Student: The target is an AMP-binding enzyme from Paenibacillus: YRIETGEVESQLLQADGVREAVVIVREDGGGQKALCAYYTAEGELAASSLRSALAQELPGYMIPSYFIRLERIPLTPNGKVDRKALPAPEAG

The starting nanobody, numbered sequentially along its chain, is: QVQLQESGGGLVQAGGSLRLSCAASGGSFRLDLMGWFRQAPGKEREFVAASIESDGSTYYADSVRGRFTISRDNAKNTVYLEMNSLKPEDTAVYYCAAAKKIFFDLTDPGRYSFWGQGTQVTVSS

Structure prediction before any mutation:
């Protein structure tokens, strides 16, 4: 299946409390390609709640394996996501 | 609902300056992301600059960095673009754009929910 990460991002941003979201495919610690969601949010927001919300609207293969909350999405001076500055997904 | 209105465009000599303004109205909420895009005839709309209110950060296309300055009046949901050292290649329709929630990259026009009608900037050689 082809994954439209923008669709996953759109669904994340519809969740109450989520301010910013970026979804990318990265290798995890085991060397496997995984869908990683990076987001910022206000207040308490459990990753399990986001996963459940996405599962209501998206097929299973589009559900991120990792949900990583940040205080800020790192950007280059040009306004593009600074992928090198994103934390790697951690198993567990 | 939310409406963006640009002003300040016009004709200017190369090396000159212009200041664009964009006022947001029609809503009771803040627009965290506001920015500017431009489109020259026969070209795709391209990113110029953006400002994020919540942390005060600003971002610029490489082609305008050092010449253009984006700023905001936080109380009025208004964004400005100071354009200095203008070149003929800056000639374009300049569009104000905004979003309530931030989608990345900020350079992607598809990530902005609200758009103004555009204001023409023409730089003569």
């Amino acid at each position: 299946y082809r994954i439209e990460t923008g669709e996953v991002e759109s669904q994340l941003l519809q969740a109450d409390g989520v301010r910013e979201a970026v979804v990318i495919v990265r290798e995890d610690g085991g060397g496997q390609k995984a869908l990683c969601a990076y987001y910022t949010a206000e207040g308490e927001l459990a990753a399990s709640s986001l996963r459940s919300a996405l599962a209501q609207e998206l097929p299973g293969y589009m559900i991120p394996s990792y949900f990583i909350r940040l205080e800020r999405i790192p950007l280059t001076p040009n306004g593009k996501v600074d992928r090198k500055a994103l934390p790697a997904p951690e198993a567990g | 609902q939310v409406q963006l209105q640009e002003s300040g465009g016009g004709l200017v000599q190369a090396g000159g300056s212009l200041r664009l303004s964009c006022a947001a109205s029609g809503g009771s909420f803040r627009l965290d992301l506001m920015g500017w895009f431009r489109q020259a005839p026969g070209k795709e709309r391209e990113f110029v600059a953006a400002s994020i209110e919540s942390d005060g950060s600003t971002y610029y296309a490489d082609s305008v960095r050092g010449r253009f300055t984006i700023s905001r009046d936080n109380a009025k949901n208004t964004v400005y673009l100071e354009m200095n050292s203008l070149k003929p290649e800056d000639t374009a329709v300049y569009y104000c754009a905004a979003a309530k929630k931030i989608f990345f990259d900020l350079t992607d026009p598809g990530r902005y929910s609200f758009w103004g009608q555009g204001t023409q900037v023409t730089v003569s050689s």

Tutor: All structures and binding changes here are computed predictions, not measurements.

Student: What does changing the binder's serine 57 to glycine do?

Tutor: The variant ranks better and becomes the parent. Neither residue at this CDR2 position has a lasting contact with the target, so the contacts don't explain the gain.

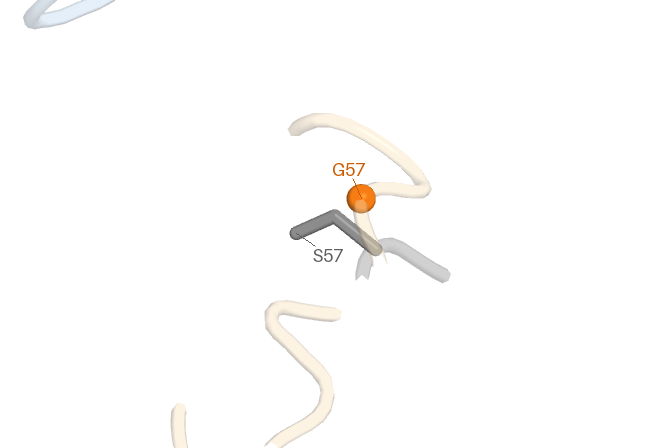
Serine 57 to glycine, with no target residue near enough to draw; close-ups show old side chains in gray, new ones in orange and target residues in blue. Only one of the repeated predictions is pictured each time, with dashes for its possible hydrogen bonds; the text follows the consensus of the predictions, so the two can differ.

Student: What about phenylalanine 103 to tryptophan, leucine 106 to serine and threonine 107 to aspartate, in CDR3?

Tutor: Predicted affinity falls sharply. In the parent, Phe103 rests on target Ser10 and Leu13, Leu106 on target Leu75 and Gly79, and Thr107 on target Lys80. The variant cannot be placed reliably. Serine may give up useful hydrophobic packing, but any of the three could be responsible.

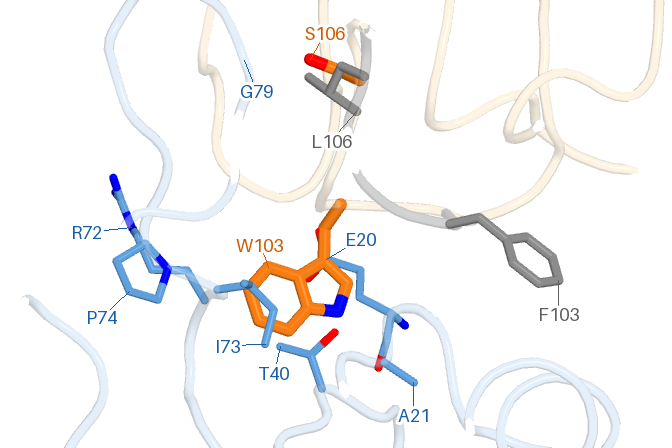
Phenylalanine 103 to tryptophan and leucine 106 to serine, overlaid on the parent's pose, with target residues including Glu20, Ile73 and Gly79.

Student: And aspartate 55 to threonine, lysine 101 to tyrosine and isoleucine 102 to histidine?

Tutor: That ranks far worse, with no dependable binding geometry. Asp55 in CDR2 only grazes target Arg72, so I suspect the CDR3 substitutions. Lys101 hydrogen-bonds to the target backbone at Leu13, Ala15 and Val18, which tyrosine is unlikely to reproduce. Ile102 lies against target Glu20 and pairs backbones with target Arg19.

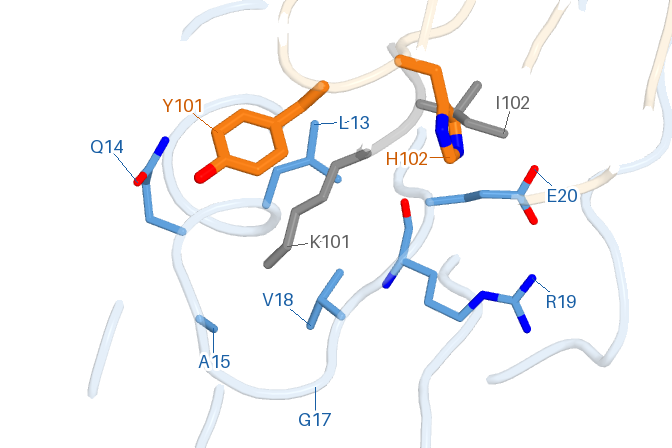
Lysine 101 to tyrosine and isoleucine 102 to histidine, with target Leu13, Val18, Arg19 and Glu20.

Student: How about isoleucine 52 to aspartate, lysine 101 to glycine and aspartate 105 to isoleucine?

Tutor: The modelled interaction gets much weaker, and the new contacts are uncertain. Glycine removes the Lys101 side chain, while isoleucine probably cannot replace Asp105's hydrogen bond to the backbone of target Val81. Aspartate at 52 could also be repelled by nearby target Glu20.

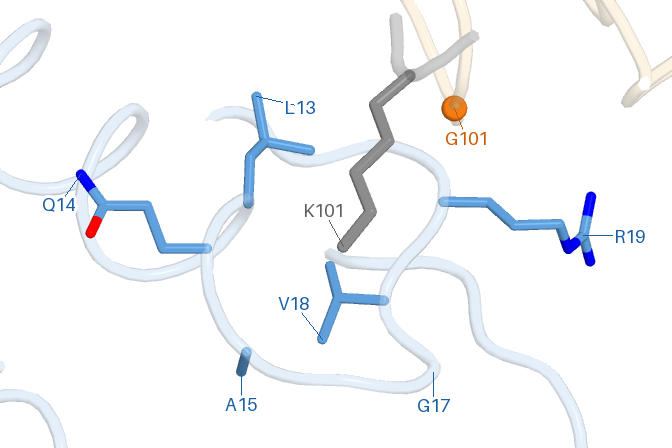
Lysine 101 to glycine, overlaid on the parent's pose, with target Leu13, Ala15 and Val18.

Student: What happens with aspartate 32 to glycine, isoleucine 52 to arginine and lysine 100 to glutamate?

Tutor: Predicted affinity rises, and all three carry forward. Ile52 only brushes target Glu20 and Leu75. Arg52 forms a salt bridge with Glu20, packs against Leu75 and hydrogen-bonds to the backbone of target Ile73, despite the like charge of target Arg72 nearby. Glu100 gains a bond from its own backbone to target Arg19, which position 32 in CDR1 hardly touches either way. Binder Ile102 also adds a backbone bond with target Ala21. Arg52 looks the likeliest contributor, though it isn't tested alone.

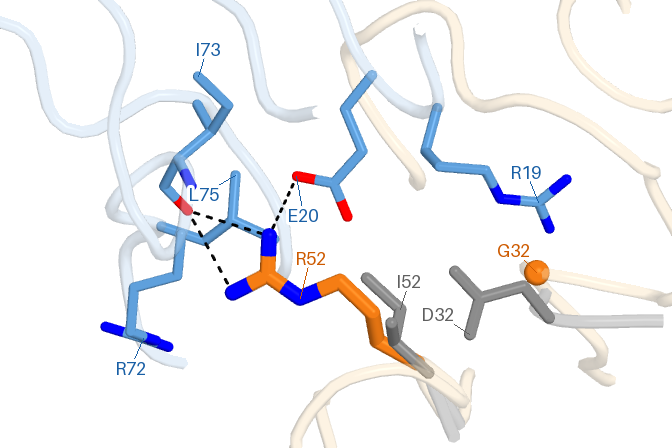
Isoleucine 52 to arginine and aspartate 32 to glycine, with target Arg19, Glu20, Arg72, Ile73 and Leu75.

Student: And arginine 52 to proline, aspartate 55 to threonine and aspartate 105 to threonine?

Tutor: The predicted effect is strongly negative, and no reliable pose emerges. In the parent, Arg52 pairs with target Glu20 and Asp55 with target Arg72, and neutral replacements cannot form those salt bridges. Proline may also distort CDR2, and threonine at 105 may miss the bond to target Val81.

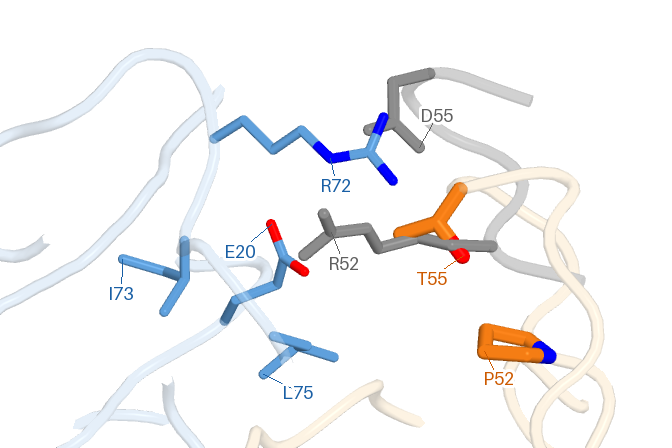
Arginine 52 to proline and aspartate 55 to threonine, with target Glu20 and Arg72.

Student: What about lysine 101 to glutamine with isoleucine 102 to asparagine?

Tutor: Predicted affinity is far lower, and the binder's placement is unclear. Lysine's charged tip suits a cluster of backbone carbonyls, as at target Leu13, Ala15 and Val18, and neutral glutamine may serve them poorly. Asparagine may be worse than isoleucine at holding the extended shape that pairs with target Arg19 and Ala21.

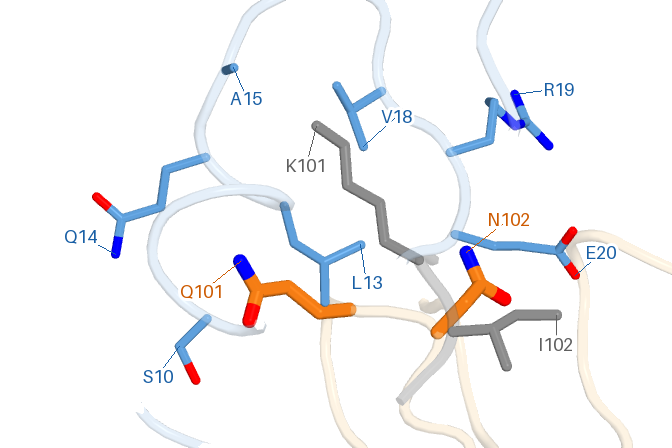
Lysine 101 to glutamine and isoleucine 102 to asparagine, with target Leu13, Ala15, Val18 and Arg19.

Student: What does leucine 106 to methionine do alone?

Tutor: It ranks worse. Methionine keeps the packing against target Leu75 and Gly79 and the backbone bond with Gly79, but binder Phe104 loses touch with target Ala21. Leucine's shape may seat the loop better.

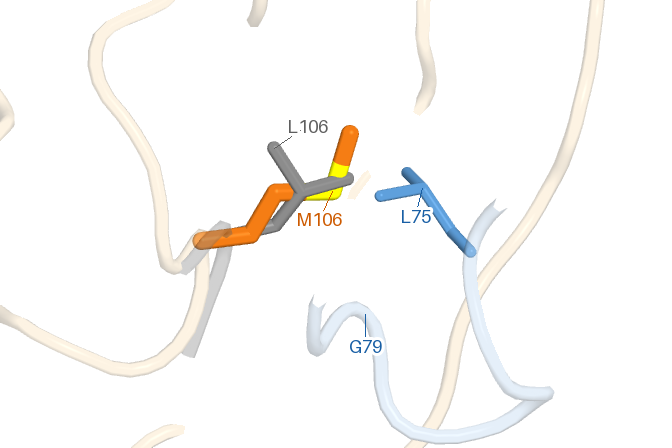
Leucine 106 to methionine, with target Leu75 and Gly79.

Student: And arginine 52 to serine, tyrosine 59 to arginine and phenylalanine 104 to methionine?

Tutor: The modelled interaction weakens greatly, leaving no trustworthy pose. The parent's Tyr59, in CDR2, covers target Leu75, Pro77 and Gly79, while Phe104 sits among target Glu20, Ala21, Ile73, Leu75 and Val81. Taking both rings off this largely nonpolar surface, along with the Arg52 salt bridge, probably removes too much support.

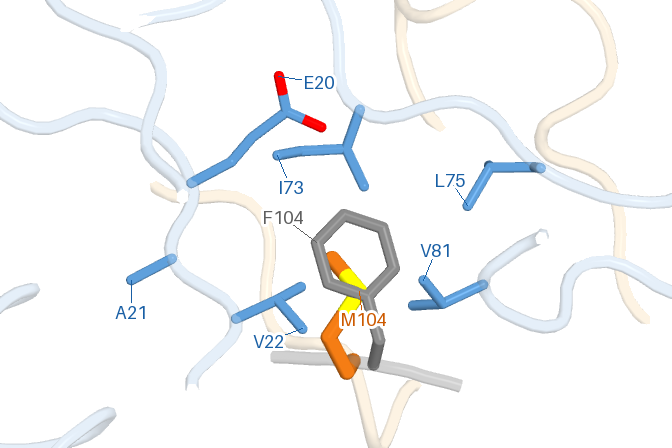
Phenylalanine 104 to methionine, with target Ala21, Ile73, Leu75 and Val81.

Student: How does phenylalanine 104 to valine fare with leucine 106 to isoleucine?

Tutor: It ranks far worse. Val104 still reaches the hydrophobic patch, trading target Glu20 for Val22, and Ile106 keeps leucine's contacts. Between them, however, Asp105 loses its bond to target Val81. Shape seems to matter here as well as hydrophobicity.

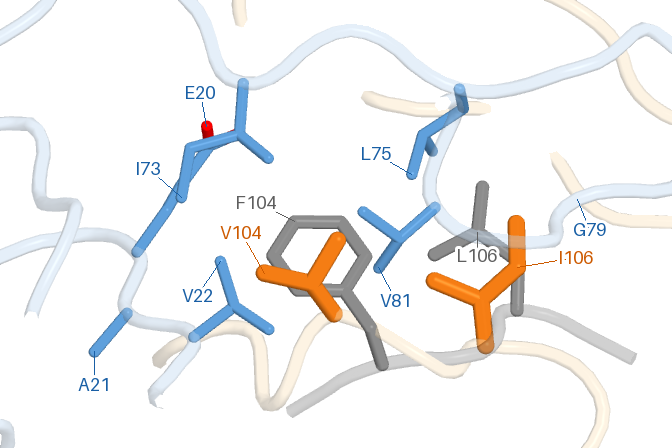
Phenylalanine 104 to valine and leucine 106 to isoleucine, with target Val22, Leu75, Gly79 and Val81.

Student: What about lysine 101 to aspartate and isoleucine 102 to arginine?

Tutor: Predicted affinity drops steeply. Asp101 keeps none of lysine's contacts, as one might expect of a short, negative side chain offered backbone carbonyls. Arg102 only skims target Leu13 and Arg19, without the backbone pairing, and binder Arg30 loses its salt bridge to target Glu42.

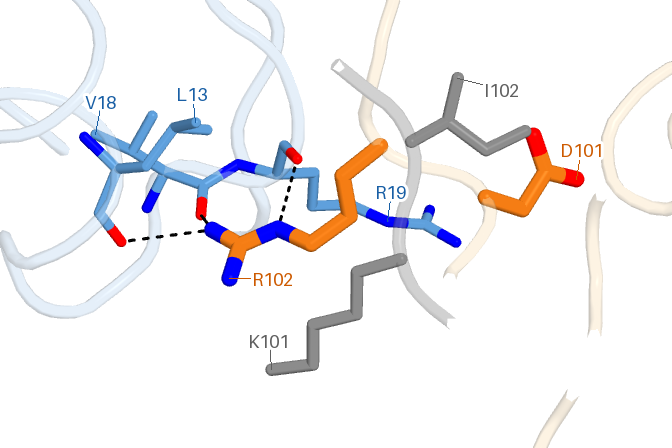
Lysine 101 to aspartate and isoleucine 102 to arginine, with the parent overlaid on the new pose and target Leu13, Val18 and Arg19.

Student: And arginine 30 to leucine, phenylalanine 104 to leucine and threonine 107 to glutamine?

Tutor: The predicted effect is negative. In CDR1, Leu30 gives up arginine's contacts with target Arg19 and Glu42. Leu104 holds target Ile73, Leu75 and Val81 but no longer reaches Glu20 or Ala21. Gln107 adds a bond to the backbone of target Asn78, apparently too little to compensate.

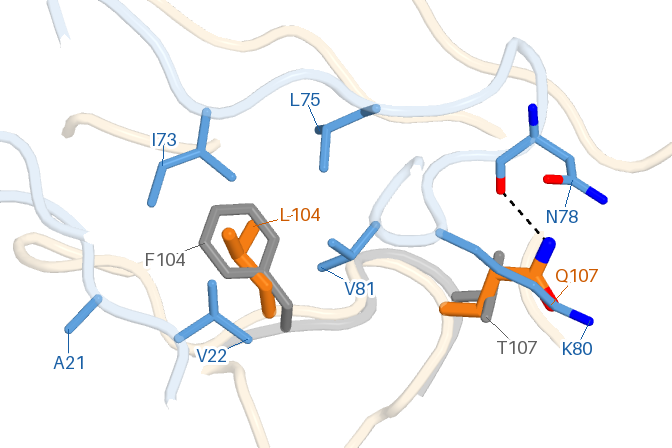
Phenylalanine 104 to leucine and threonine 107 to glutamine, with target Ile73, Leu75, Asn78 and Lys80.

Student: What comes of arginine 30 to tyrosine and tyrosine 59 to tryptophan?

Tutor: Predicted affinity is lower. Tyr30 hydrogen-bonds to target Arg19 but forfeits the Glu42 salt bridge. Trp59 keeps tyrosine's packing and adds a bond to the backbone of target Thr76, yet binder Tyr60 loses its backbone bond with target Pro77, and binder Arg65 its packing there. The larger ring may displace these framework residues.

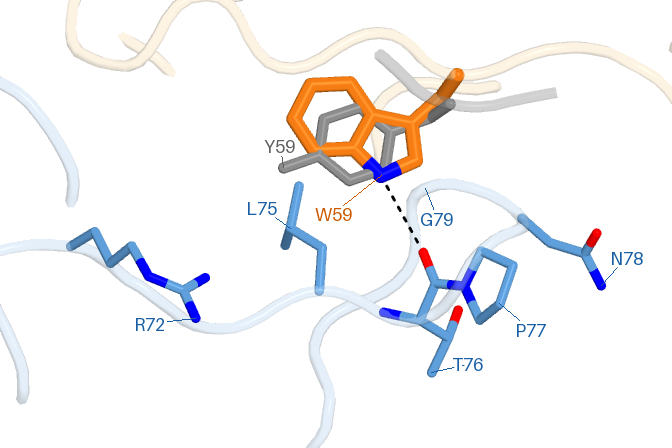
Tyrosine 59 to tryptophan, with target Leu75, Thr76, Pro77 and Gly79.

Student: How about alanine 99 to valine and phenylalanine 103 to glycine?

Tutor: The modelled interaction gets stronger, making this the parent. Phe103 lies against target Glu9, Ser10 and Leu13, whereas Gly103 scarcely meets the target. Binder Arg111 gains a salt bridge with Glu9, and the backbone of binder Arg30 bonds to target Arg19. Removing the ring may open access to Glu9. Position 99 makes no steady contact before or after, but valine could help indirectly.

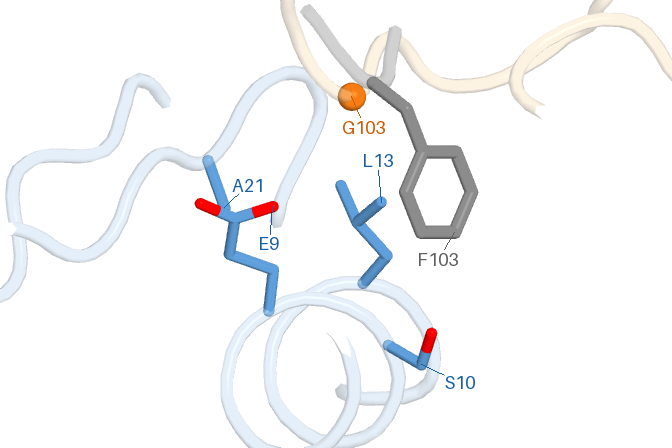
Phenylalanine 103 to glycine, with target Glu9, Ser10, Leu13 and Ala21.

Student: And arginine 30 to tyrosine, glutamate 100 to aspartate and isoleucine 102 to arginine?

Tutor: This variant ranks far worse. Tyr30 lacks the salt bridge to target Glu42, Asp100 loses the bond to target Arg19, and Arg102 fails to pair with the target strand. Binder Lys101 also loses its bonds to target Leu13 and Val18, suggesting that this stretch of CDR3 comes unseated.

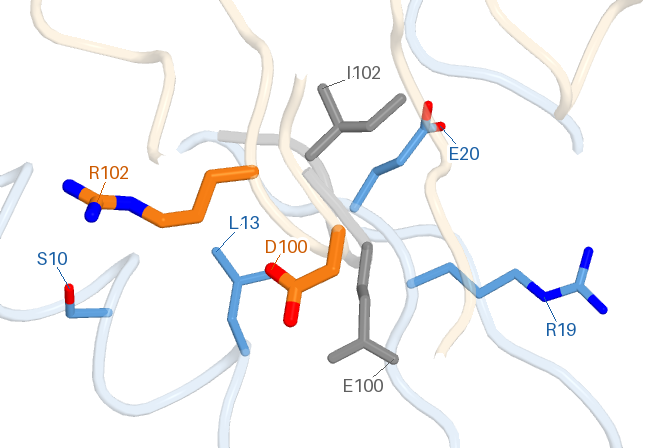
Isoleucine 102 to arginine and glutamate 100 to aspartate, with target Leu13, Arg19 and Glu20.

Student: What about aspartate 105 to leucine with threonine 107 to proline?

Tutor: Predicted affinity falls a long way. Both positions still touch target Lys80, but Leu105 lacks the hydrogen bond to target Val81, and binder Phe104 slips off target Ala21. The missing polar group, proline's rigidity or both could be the cause.

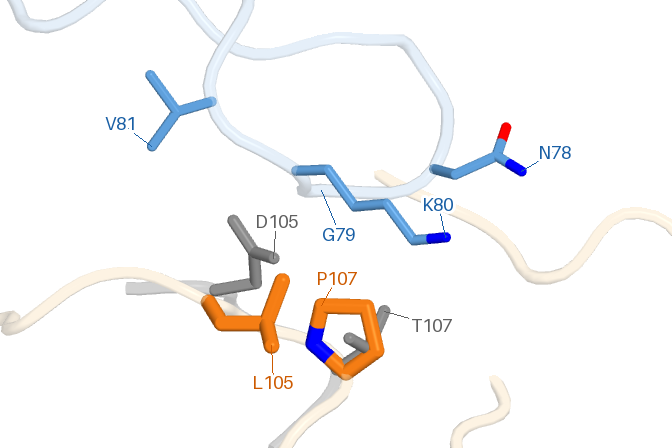
Threonine 107 to proline and aspartate 105 to leucine, with target Gly79, Lys80 and Val81.

Student: And leucine 106 to phenylalanine with arginine 111 to phenylalanine?

Tutor: The modelled interaction is much weaker. Phe111 loses the salt bridge to target Glu9. Phe106 still packs against target Leu75 and Gly79, but its backbone bond to Gly79 goes, as does binder Asp105's bond to target Val81. The ring may be too bulky for close backbone pairing.

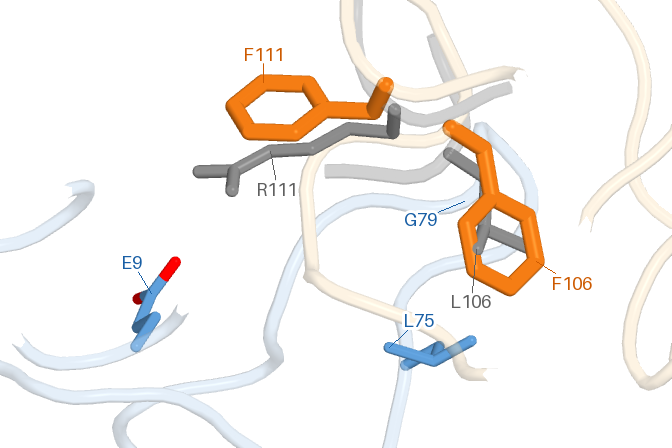
Leucine 106 to phenylalanine and arginine 111 to phenylalanine, with target Glu9, Leu75 and Gly79.

Student: What does aspartate 105 to asparagine do?

Tutor: Predicted affinity is about unchanged, and the parent stays. Asparagine keeps both the packing against target Lys80 and the bond to target Val81, so hydrogen bonding appears to matter more here than negative charge.

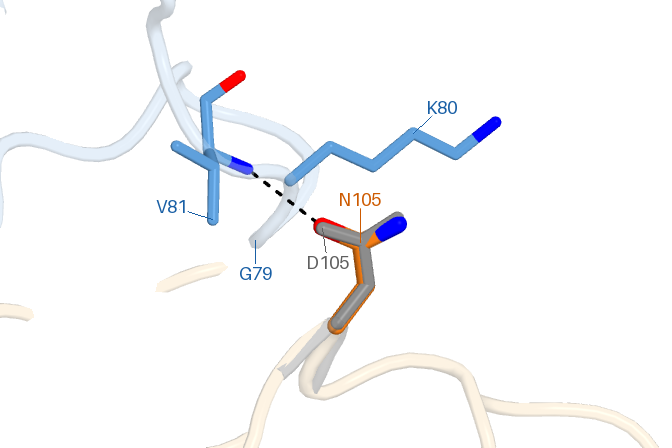
Aspartate 105 to asparagine, with target Gly79, Lys80 and Val81.

Student: Which design ranks best overall?

Tutor: The one combining aspartate 32 to glycine, isoleucine 52 to arginine, serine 57 to glycine, alanine 99 to valine, lysine 100 to glutamate and phenylalanine 103 to glycine. It ranks far better than the start, with a confidently predicted interface. Its sequence is: QVQLQESGGGLVQAGGSLRLSCAASGGSFRLGLMGWFRQAPGKEREFVAASRESDGGTYYADSVRGRFTISRDNAKNTVYLEMNSLKPEDTAVYYCAAVEKIGFDLTDPGRYSFWGQGTQVTVSS

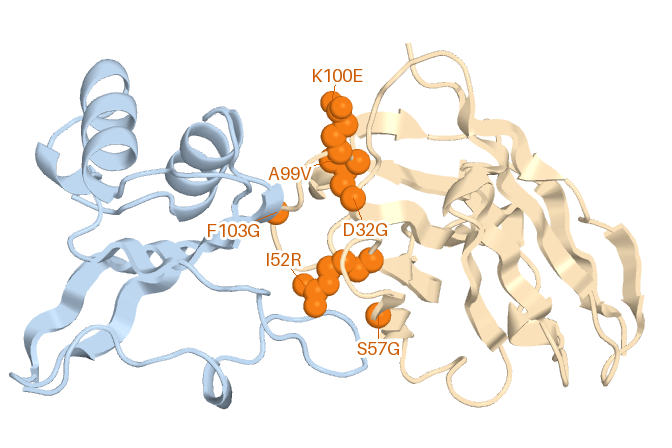
The final complex, with the target in pale blue, the binder in pale orange and side chains that differ from the start as orange spheres.

Student: So what does this target want from a binder?

Tutor: The predictions favor a CDR3 that bonds to the target's exposed backbone and covers its hydrophobic patch. That means lysine at 101 for target Leu13, Ala15 and Val18, isoleucine at 102 along the target strand, phenylalanine at 104 and leucine at 106 around target Leu75, and aspartate or asparagine at 105 for target Val81. Position 103 needs no side chain.

Around that core, they favor binder Tyr59, Tyr60 and Arg65 against the target's Pro77 loop, and complementary charges: binder Arg30, Arg52, Asp55 and Arg111 facing target Glu42, Glu20, Arg72 and Glu9, respectively.

They disfavor removing those charges, replacing the pair at 101 and 102, making 105 nonpolar, or reshaping 104 and 106, even with other hydrophobic residues. Most of these preferences are inferred from grouped substitutions, so each position's share remains uncertain.